The target is the AMP-binding enzyme C-terminal domain-containing protein from Actinomycetes.

Target sequence: MGEMINSGGLKISPAELETVIAQVPGVIEVAVVPVPDAKFGETSAAVVHVDGDLAPADLVAYCNERLADYKVPRYVVTHDGPLPRMASGKIAKRDLRAVCADAPERFPKVR

Starting binder: SYNIKQTVEATKVKETKYYIRFAATYTDKNGKTVRVTAVVLNDGAIALRRNGDVVIGYLIKREDNTAVFFSEKTGEYVIIEVKSDDTVTLKIN

Backbone model:
Amino acid sequence: MGEMINSGGLKISPAELETVIAQVPGVIEVAVVPVPDAKFGETSAAVVHVDGDLAPADLVAYCNERLADYKVPRYVVTHDGPLPRMASGKIAKRDLRAVCADAPERFPKVR
Amino acid sequence: SYNIKQTVEATKVKETKYYIRFAATYTDKNGKTVRVTAVVLNDGAIALRRNGDVVIGYLIKREDNTAVFFSEKTGEYVIIEVKSDDTVTLKIN
Repeated sequence: MGEMINSGGLKISPAELETVIAQVPGVIEVAVVPVPDAKFGETSAAVVHVDGDLAPADLVAYCNERLADYKVPRYVVTHDGPLPRMASGKIAKRDLRAVCADAPERFPKVR
Repeated sequence: SYNIKQTVEATKVKETKYYIRFAATYTDKNGKTVRVTAVVLNDGAIALRRNGDVVIGYLIKREDNTAVFFSEKTGEYVIIEVKSDDTVTLKIN
């Protein structure tokens, strides 16, 4: 189940973003999670496990070509190694949401 | 009761409807400064960072002004005791 991200009253599907971002060259896997935002209430972060180097700007450019502007992630977080998983084998988005909750305090916006 | 190894006074540095962020520093037994942040989410999760190491825990007990979080992954406990509107005691095992 992917909860919708509500960014300034606009609904963003994590699954839609994940489908697009998974196609970015070098991305092994991705999870999109909400991040609290002072202006919009929530915005989105793409947490990625990559093969080699990936500039966050390249991921954003890829998304800009394929997604409406408001859906493009504001944060790109590179995870060191495979994304954490639950016993079920699904990505542990609850853990990633907790890790990313203060992303505005730790990372610049990528857009 | 939770084998607490460190107790620090932390200050609220940000509050939103989704989380509260607390910050503190302490000096470890080797004289090194440890920077601590604790991000407490409204769904009962905590992300505790100590100089880059992160512990994710989930609420297992709440009494009055005290909340206990446990990380099944690391076996660690984090205890938050509210002292005032802007300060808490963080107890870490």

However plausible they look, all the structures and binding effects here are computed predictions, not measurements.

The first variant makes V54P in a binder loop, where Val54 has no steady contact with the target. The predicted consequence for complex formation is a gain, so this becomes the template, meaning the best design so far and the one further substitutions are made on. Pro54 only grazes target Arg106, but the pose shifts. Binder Tyr19 gains a hydrogen bond and Arg21 a salt bridge, both to target Glu105, and binder Ala47 settles against target Ala98. Binder Val39, Leu41 and Arg49 each give up a contact. Proline restricts the backbone, so it may help by shaping the loop and reseating the binder.

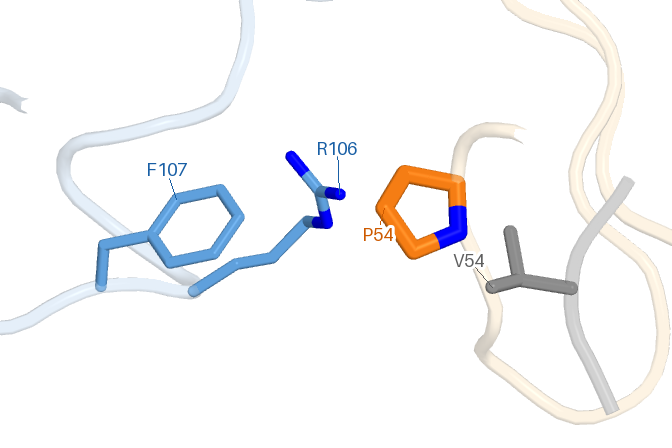
V54P near target Arg106 and Phe107, with the old binder overlaid on the new pose, the old side chain in gray, the new one in orange and target residues in blue. These views use one predicted model apiece and draw its polar contacts as dashes; some don't hold up in repeat predictions, and the text doesn't count them.

R21F replaces a strand arginine that forms salt bridges with target Asp102 and Glu105. Association is predicted to be strongly disfavored relative to the template, and no reliable binding pose emerges. Phenylalanine cannot pair with either carboxylate, and an aromatic ring is probably a poor neighbor for this acidic side of the target helix.

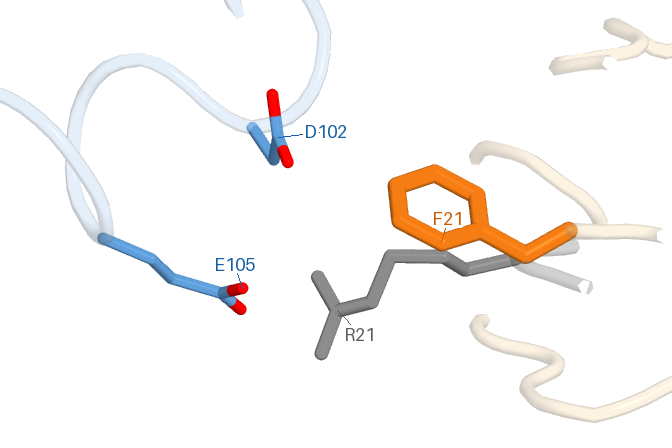
R21F with target Asp102 and Glu105.

A47N changes a strand alanine that rests against target Ala98 and Val99. This binder is expected to be far looser than the template, with no dependable placement on the target. A methyl group suits close contact with two nonpolar residues, whereas asparagine likely needs more room, along with hydrogen-bond partners that those side chains cannot supply.

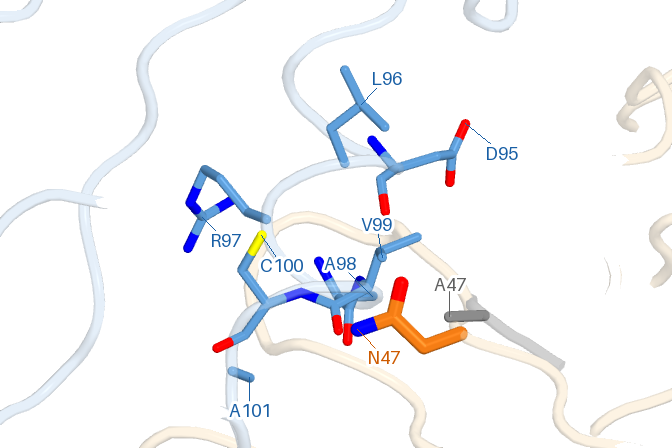
A47N overlaid on the earlier pose, beside target Asp95 through Ala101.

The next variant combines A47L, at that same contact with Ala98 and Val99, and P54W, at the proline that grazes target Arg106. With both made, the binder is predicted to bind much worse, and its position on the target becomes uncertain. Leucine could be too large despite being nonpolar, or tryptophan could undo the loop shape that proline favors. The pair doesn't separate these explanations.

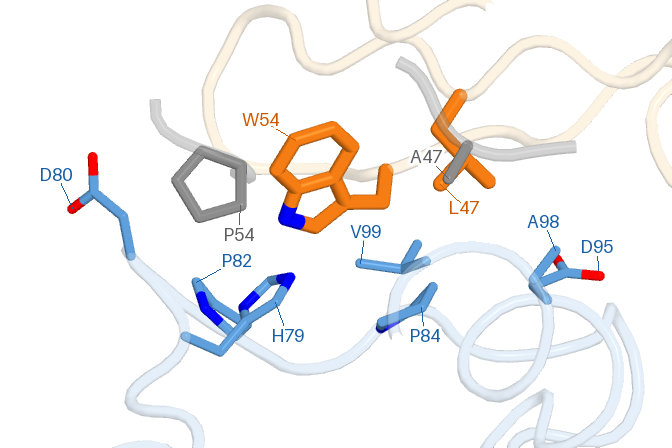
A47L and P54W, with target residues including Pro82, Pro84, Asp95, Ala98 and Val99.

V39A trims a strand valine that lightly brushes target Ala98, Ala101 and Asp102. The modelled effect on complex formation is a large loss, leaving no convincing pose. Such faint contacts hardly explain that. Valine favors beta strands more than alanine does, so it may be supporting the binder's own sheet.

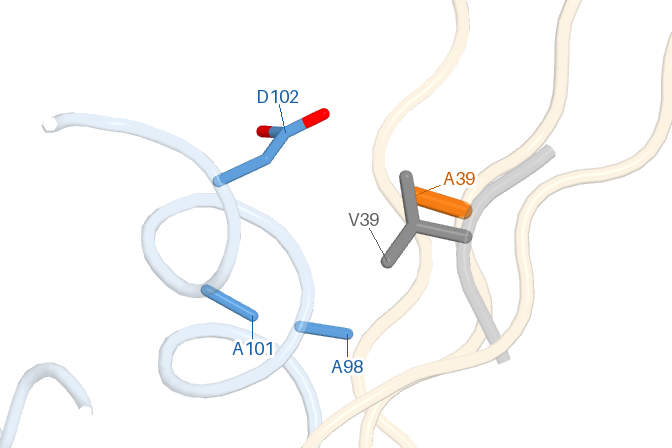
V39A overlaid on the earlier pose, with target Ala98, Ala101 and Asp102.

D43K reverses a charge in a binder loop. Asp43 forms a salt bridge with target Arg97, and it lies against target Arg94 with a backbone hydrogen bond to it. The computed association is heavily disfavored compared with the template, and the complex has no well-defined arrangement. The likely trouble is that lysine removes the salt bridge and puts a positive charge beside two arginines.

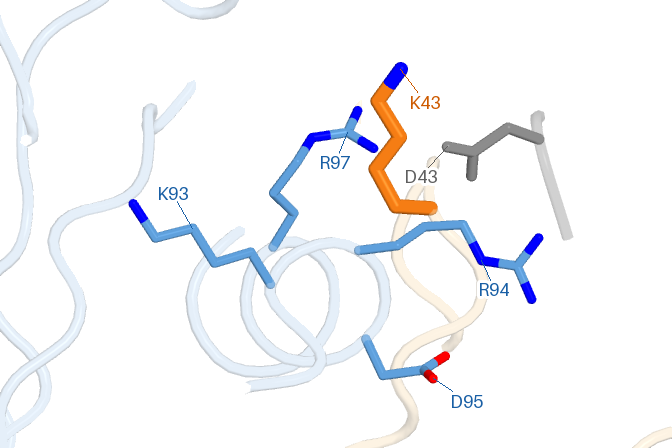
D43K overlaid on the earlier pose, with target Lys93, Arg94, Asp95 and Arg97.

A45I and A47L together enlarge two alanines on one binder strand, the first touching target Arg94 and the second target Ala98 and Val99. The prediction is a much looser binder, again without a trustworthy pose. Neither substitution can be blamed alone, but all three variants that enlarge Ala47 fare badly, which suggests this strand runs too close to the helix to accept bulk.

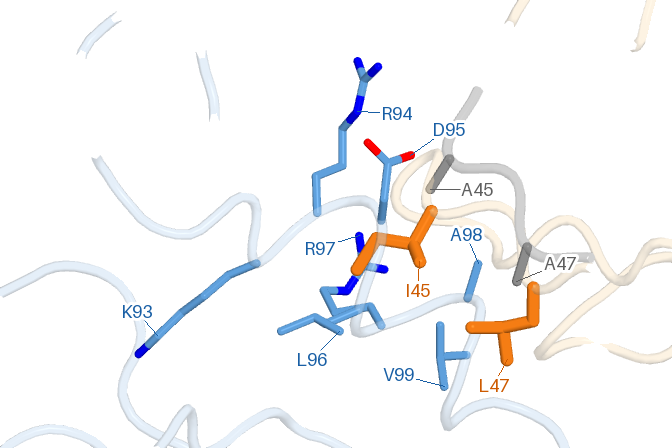
A45I and A47L overlaid on the earlier pose, along target Lys93 through Val99.

L41N comes paired with V55G. Binder Leu41 leans on target Arg97 and Ala98, while Val55, in a loop, just reaches target His79 and Val99. With these substitutions the binder is expected to bind far worse, and it finds no clear seat on the target. Asparagine gives up nonpolar surface and glycine may make the loop too flexible, so either or both could be responsible.

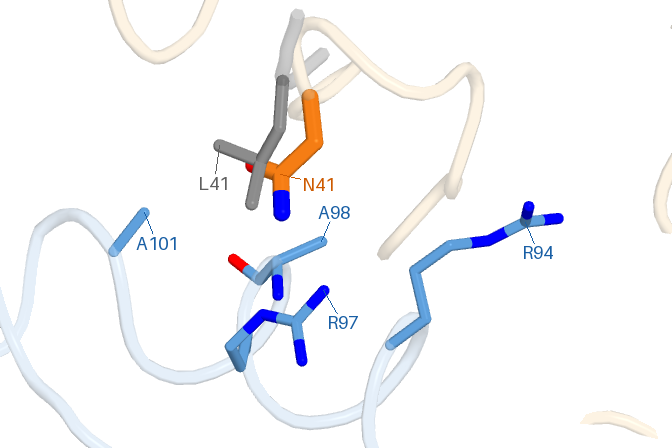
L41N with target Arg94, Arg97, Ala98 and Ala101.

R62K swaps one positive side chain for another on a binder strand. Arg62 makes a salt bridge with target Asp95 and sits near the like charge of target Arg94. The predicted consequence is essentially no difference, and the template keeps arginine. Lys62 stays near Arg94 but lacks the bridge, so that particular bond seems dispensable here, at least while the residue remains flexible and positive.

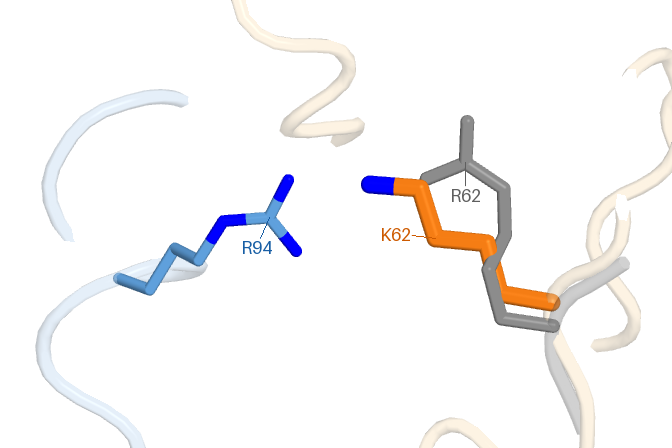
R62K beside target Arg94, with the old binder overlaid on the new pose.

A45G removes the methyl group that the binder rests against target Arg94. Association is predicted to be favored over the template, and Gly45 is carried forward. The glycine makes only glancing contact with target Arg94, Asp95 and Ala98, while binder Val39 now packs against Ala98. Having no side chain here may let the sheet settle more comfortably onto the helix.

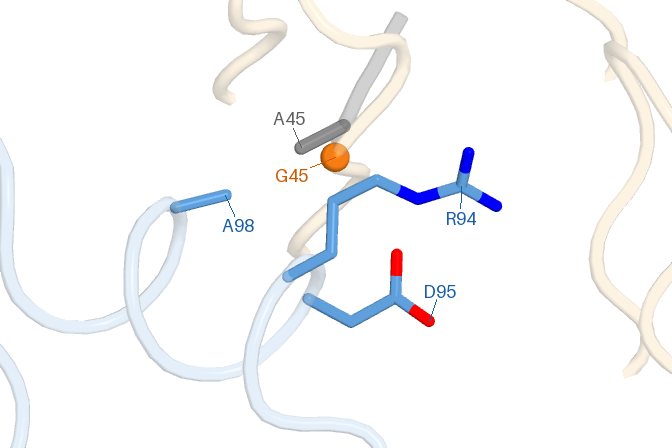
A45G with target Arg94, Asp95 and Ala98.

R49L replaces a strand arginine that forms a salt bridge with target Asp102 and lies against target Arg106 despite their like charges. The modelled binder is far looser than the template. Leu49 still touches Arg106, and binder Tyr58 picks up a contact with target Pro82, but the salt bridge is gone. Pairing with Asp102 apparently matters more than relieving the repulsion.

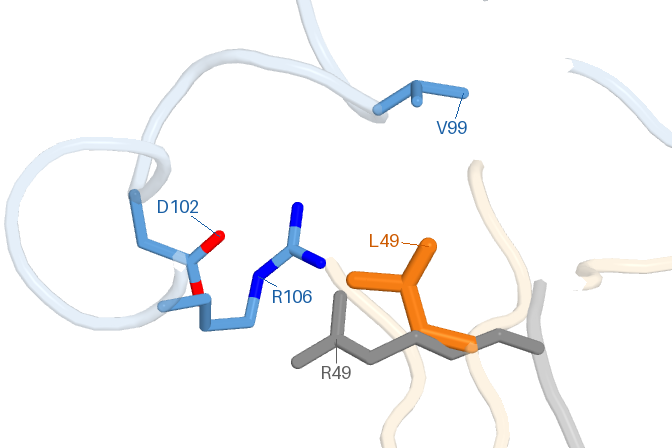
R49L with target Val99, Asp102 and Arg106.

G45P puts proline at the glycine that skims target Arg94, Asp95 and Ala98. If this is made, the binder is expected to bind much worse, and no credible pose remains. Proline adds a ring where space seems scarce, and its constrained backbone and missing amide hydrogen may also distort the strand.

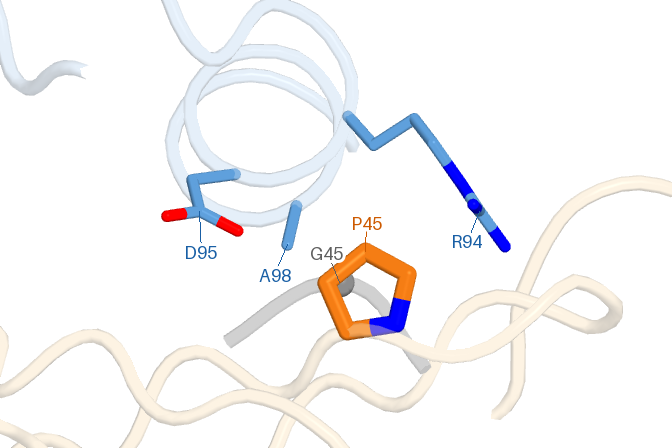
G45P with target Arg94, Asp95 and Ala98.

Y18W and L41T are made together. Binder Tyr18, in a loop, touches target Pro36, and Leu41 touches target Arg97 and Ala98. The predicted result for complex formation is a large gain, and both substitutions enter the template. Trp18 keeps Pro36 and also reaches target Glu42 and Arg97, while Thr41 keeps only Ala98. Binder Asn42 gains a hydrogen bond to Arg97, Asp43 now lies against that arginine, and Tyr58 meets target Pro82. Plausibly the broader ring covers more surface while the smaller threonine lets the loop gather around Arg97, though the credit belongs to the pair.

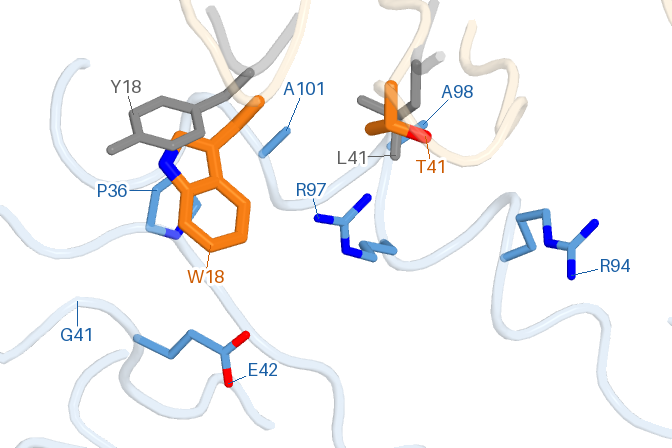
Y18W and L41T, with target residues including Pro36, Glu42, Arg97 and Ala98.

R62Y alters the binder arginine that, in this template, both packs against target Asp95 and forms a salt bridge with it. The computed association is strongly disfavored relative to the template. Tyr62 barely reaches target Arg94. Binder Leu59 loses target Pro84 and Asp95, and Tyr58 loses Pro82, although Ile56 gains target Asp80. Since lysine was tolerated earlier without the bridge, the likelier cause is the loss of positive charge or a rigid ring disturbing the neighboring contacts.

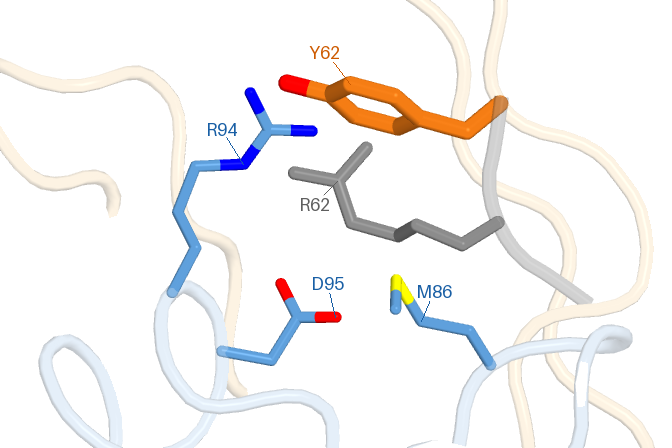
R62Y with target Met86, Arg94 and Asp95.

K12L and T41N change two strand residues of the binder: Lys12, which has no steady target contact, and Thr41, which touches target Ala98. This binder is predicted to be looser than the template. Leu12 stays clear of the target and Asn41 still touches Ala98, while binder Arg62 loses its packing against target Asp95. The contacts offer little explanation. Asparagine may suit the strand less well than threonine, but an effect of Leu12 cannot be excluded.

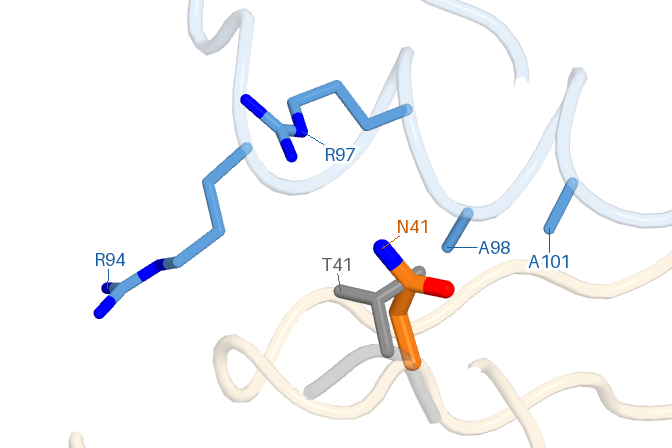
T41N with target Arg94, Arg97, Ala98 and Ala101.

D43N and R49Q turn two charged binder residues into neutral amides. Asp43 lies against target Arg94 and Arg97 and forms a salt bridge with the latter, while Arg49 pairs with target Asp102 and touches Arg106. With both made, the binder is expected to bind worse. Asn43 hydrogen-bonds to Arg97 and, through the backbone, to Arg94. Gln49 hydrogen-bonds to Asp102 and still touches Arg106, and binder Arg21 gains packing against Asp102. The partners are largely retained, so hydrogen bonds seem an incomplete replacement for the two salt bridges, though the cost cannot be divided between them.

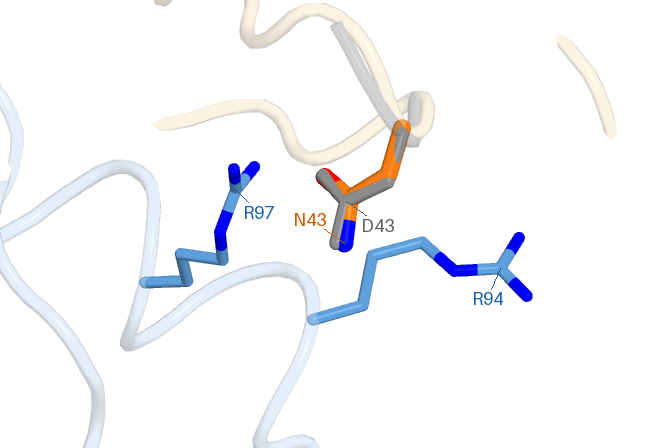
D43N with target Arg94 and Arg97.

Y58I replaces the strand tyrosine that rests on target Pro82. The modelled consequence for complex formation is no real difference, and the template keeps tyrosine. Ile58 makes no steady target contact, which suggests that the ring's contact with Pro82 contributes little.

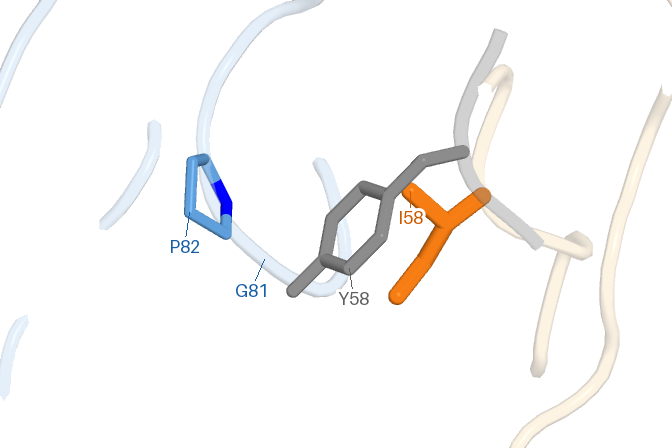
Y58I with target Gly81 and Pro82.

T41I exchanges the threonine touching target Ala98 for a larger, nonpolar residue that is also beta-branched. Association is predicted to be disfavored relative to the template. Ile41 touches both Arg97 and Ala98, much as leucine did, but binder Asn42 loses its hydrogen bond to Arg97 and Asp43 loses its packing there. The extra bulk probably gets between the loop and the arginine. This single substitution shows threonine favored over isoleucine, without establishing its share of the earlier gain with Trp18.

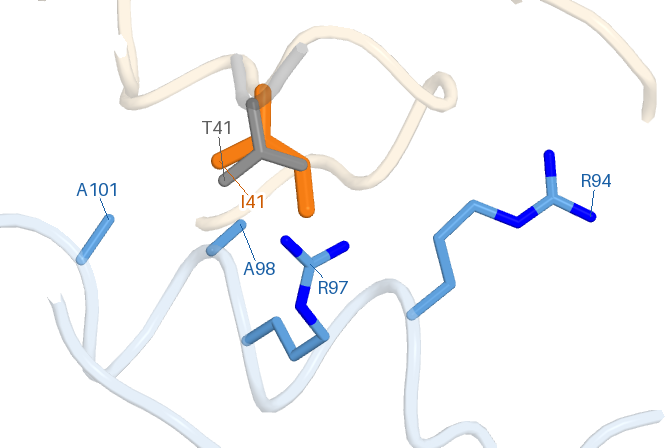
T41I with target Arg94, Arg97, Ala98 and Ala101.

The best design overall carries Y18W, L41T, A45G and V54P. It has a well-defined modelled interface and is predicted to bind far better than the starting binder.

Final binder: SYNIKQTVEATKVKETKWYIRFAATYTDKNGKTVRVTAVVTNDGGIALRRNGDPVIGYLIKREDNTAVFFSEKTGEYVIIEVKSDDTVTLKIN

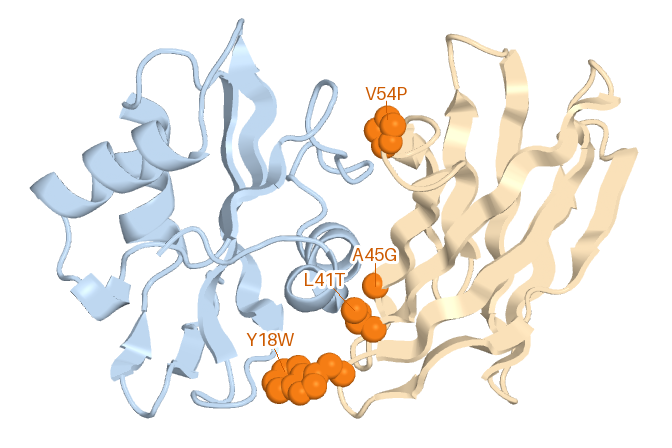
The final complex, with the target in pale blue, the binder in pale orange and the side chains that differ from the start as orange spheres.

For this target, the predictions favor a sheet lying close against the helical stretch from Arg94 to Arg106, with small residues in the middle and complementary charges around them. On the binder, that means Gly45 and Ala47 facing the region around target Ala98, with Val39 retained and a compact threonine at 41. Binder Arg21 and Arg49 should meet target Asp102, with Arg21 also reaching Glu105, while binder Lys14 and Tyr19 add further contacts to Glu105. Target Arg97 is best served by binder Asn42 and Asp43, together with Trp18, which extends to target Pro36 and Glu42. Proline is favored at binder position 54, probably for loop shape. Position 62, near target Asp95, takes arginine and tolerated lysine, and position 58 can spare its ring.

The predictions argue against added bulk at binder positions 45 and 47, proline at 45, isoleucine at 41, alanine at 39, a positive charge at 43, and aromatic or aliphatic replacements like those tried for the arginines at 21, 49 and 62.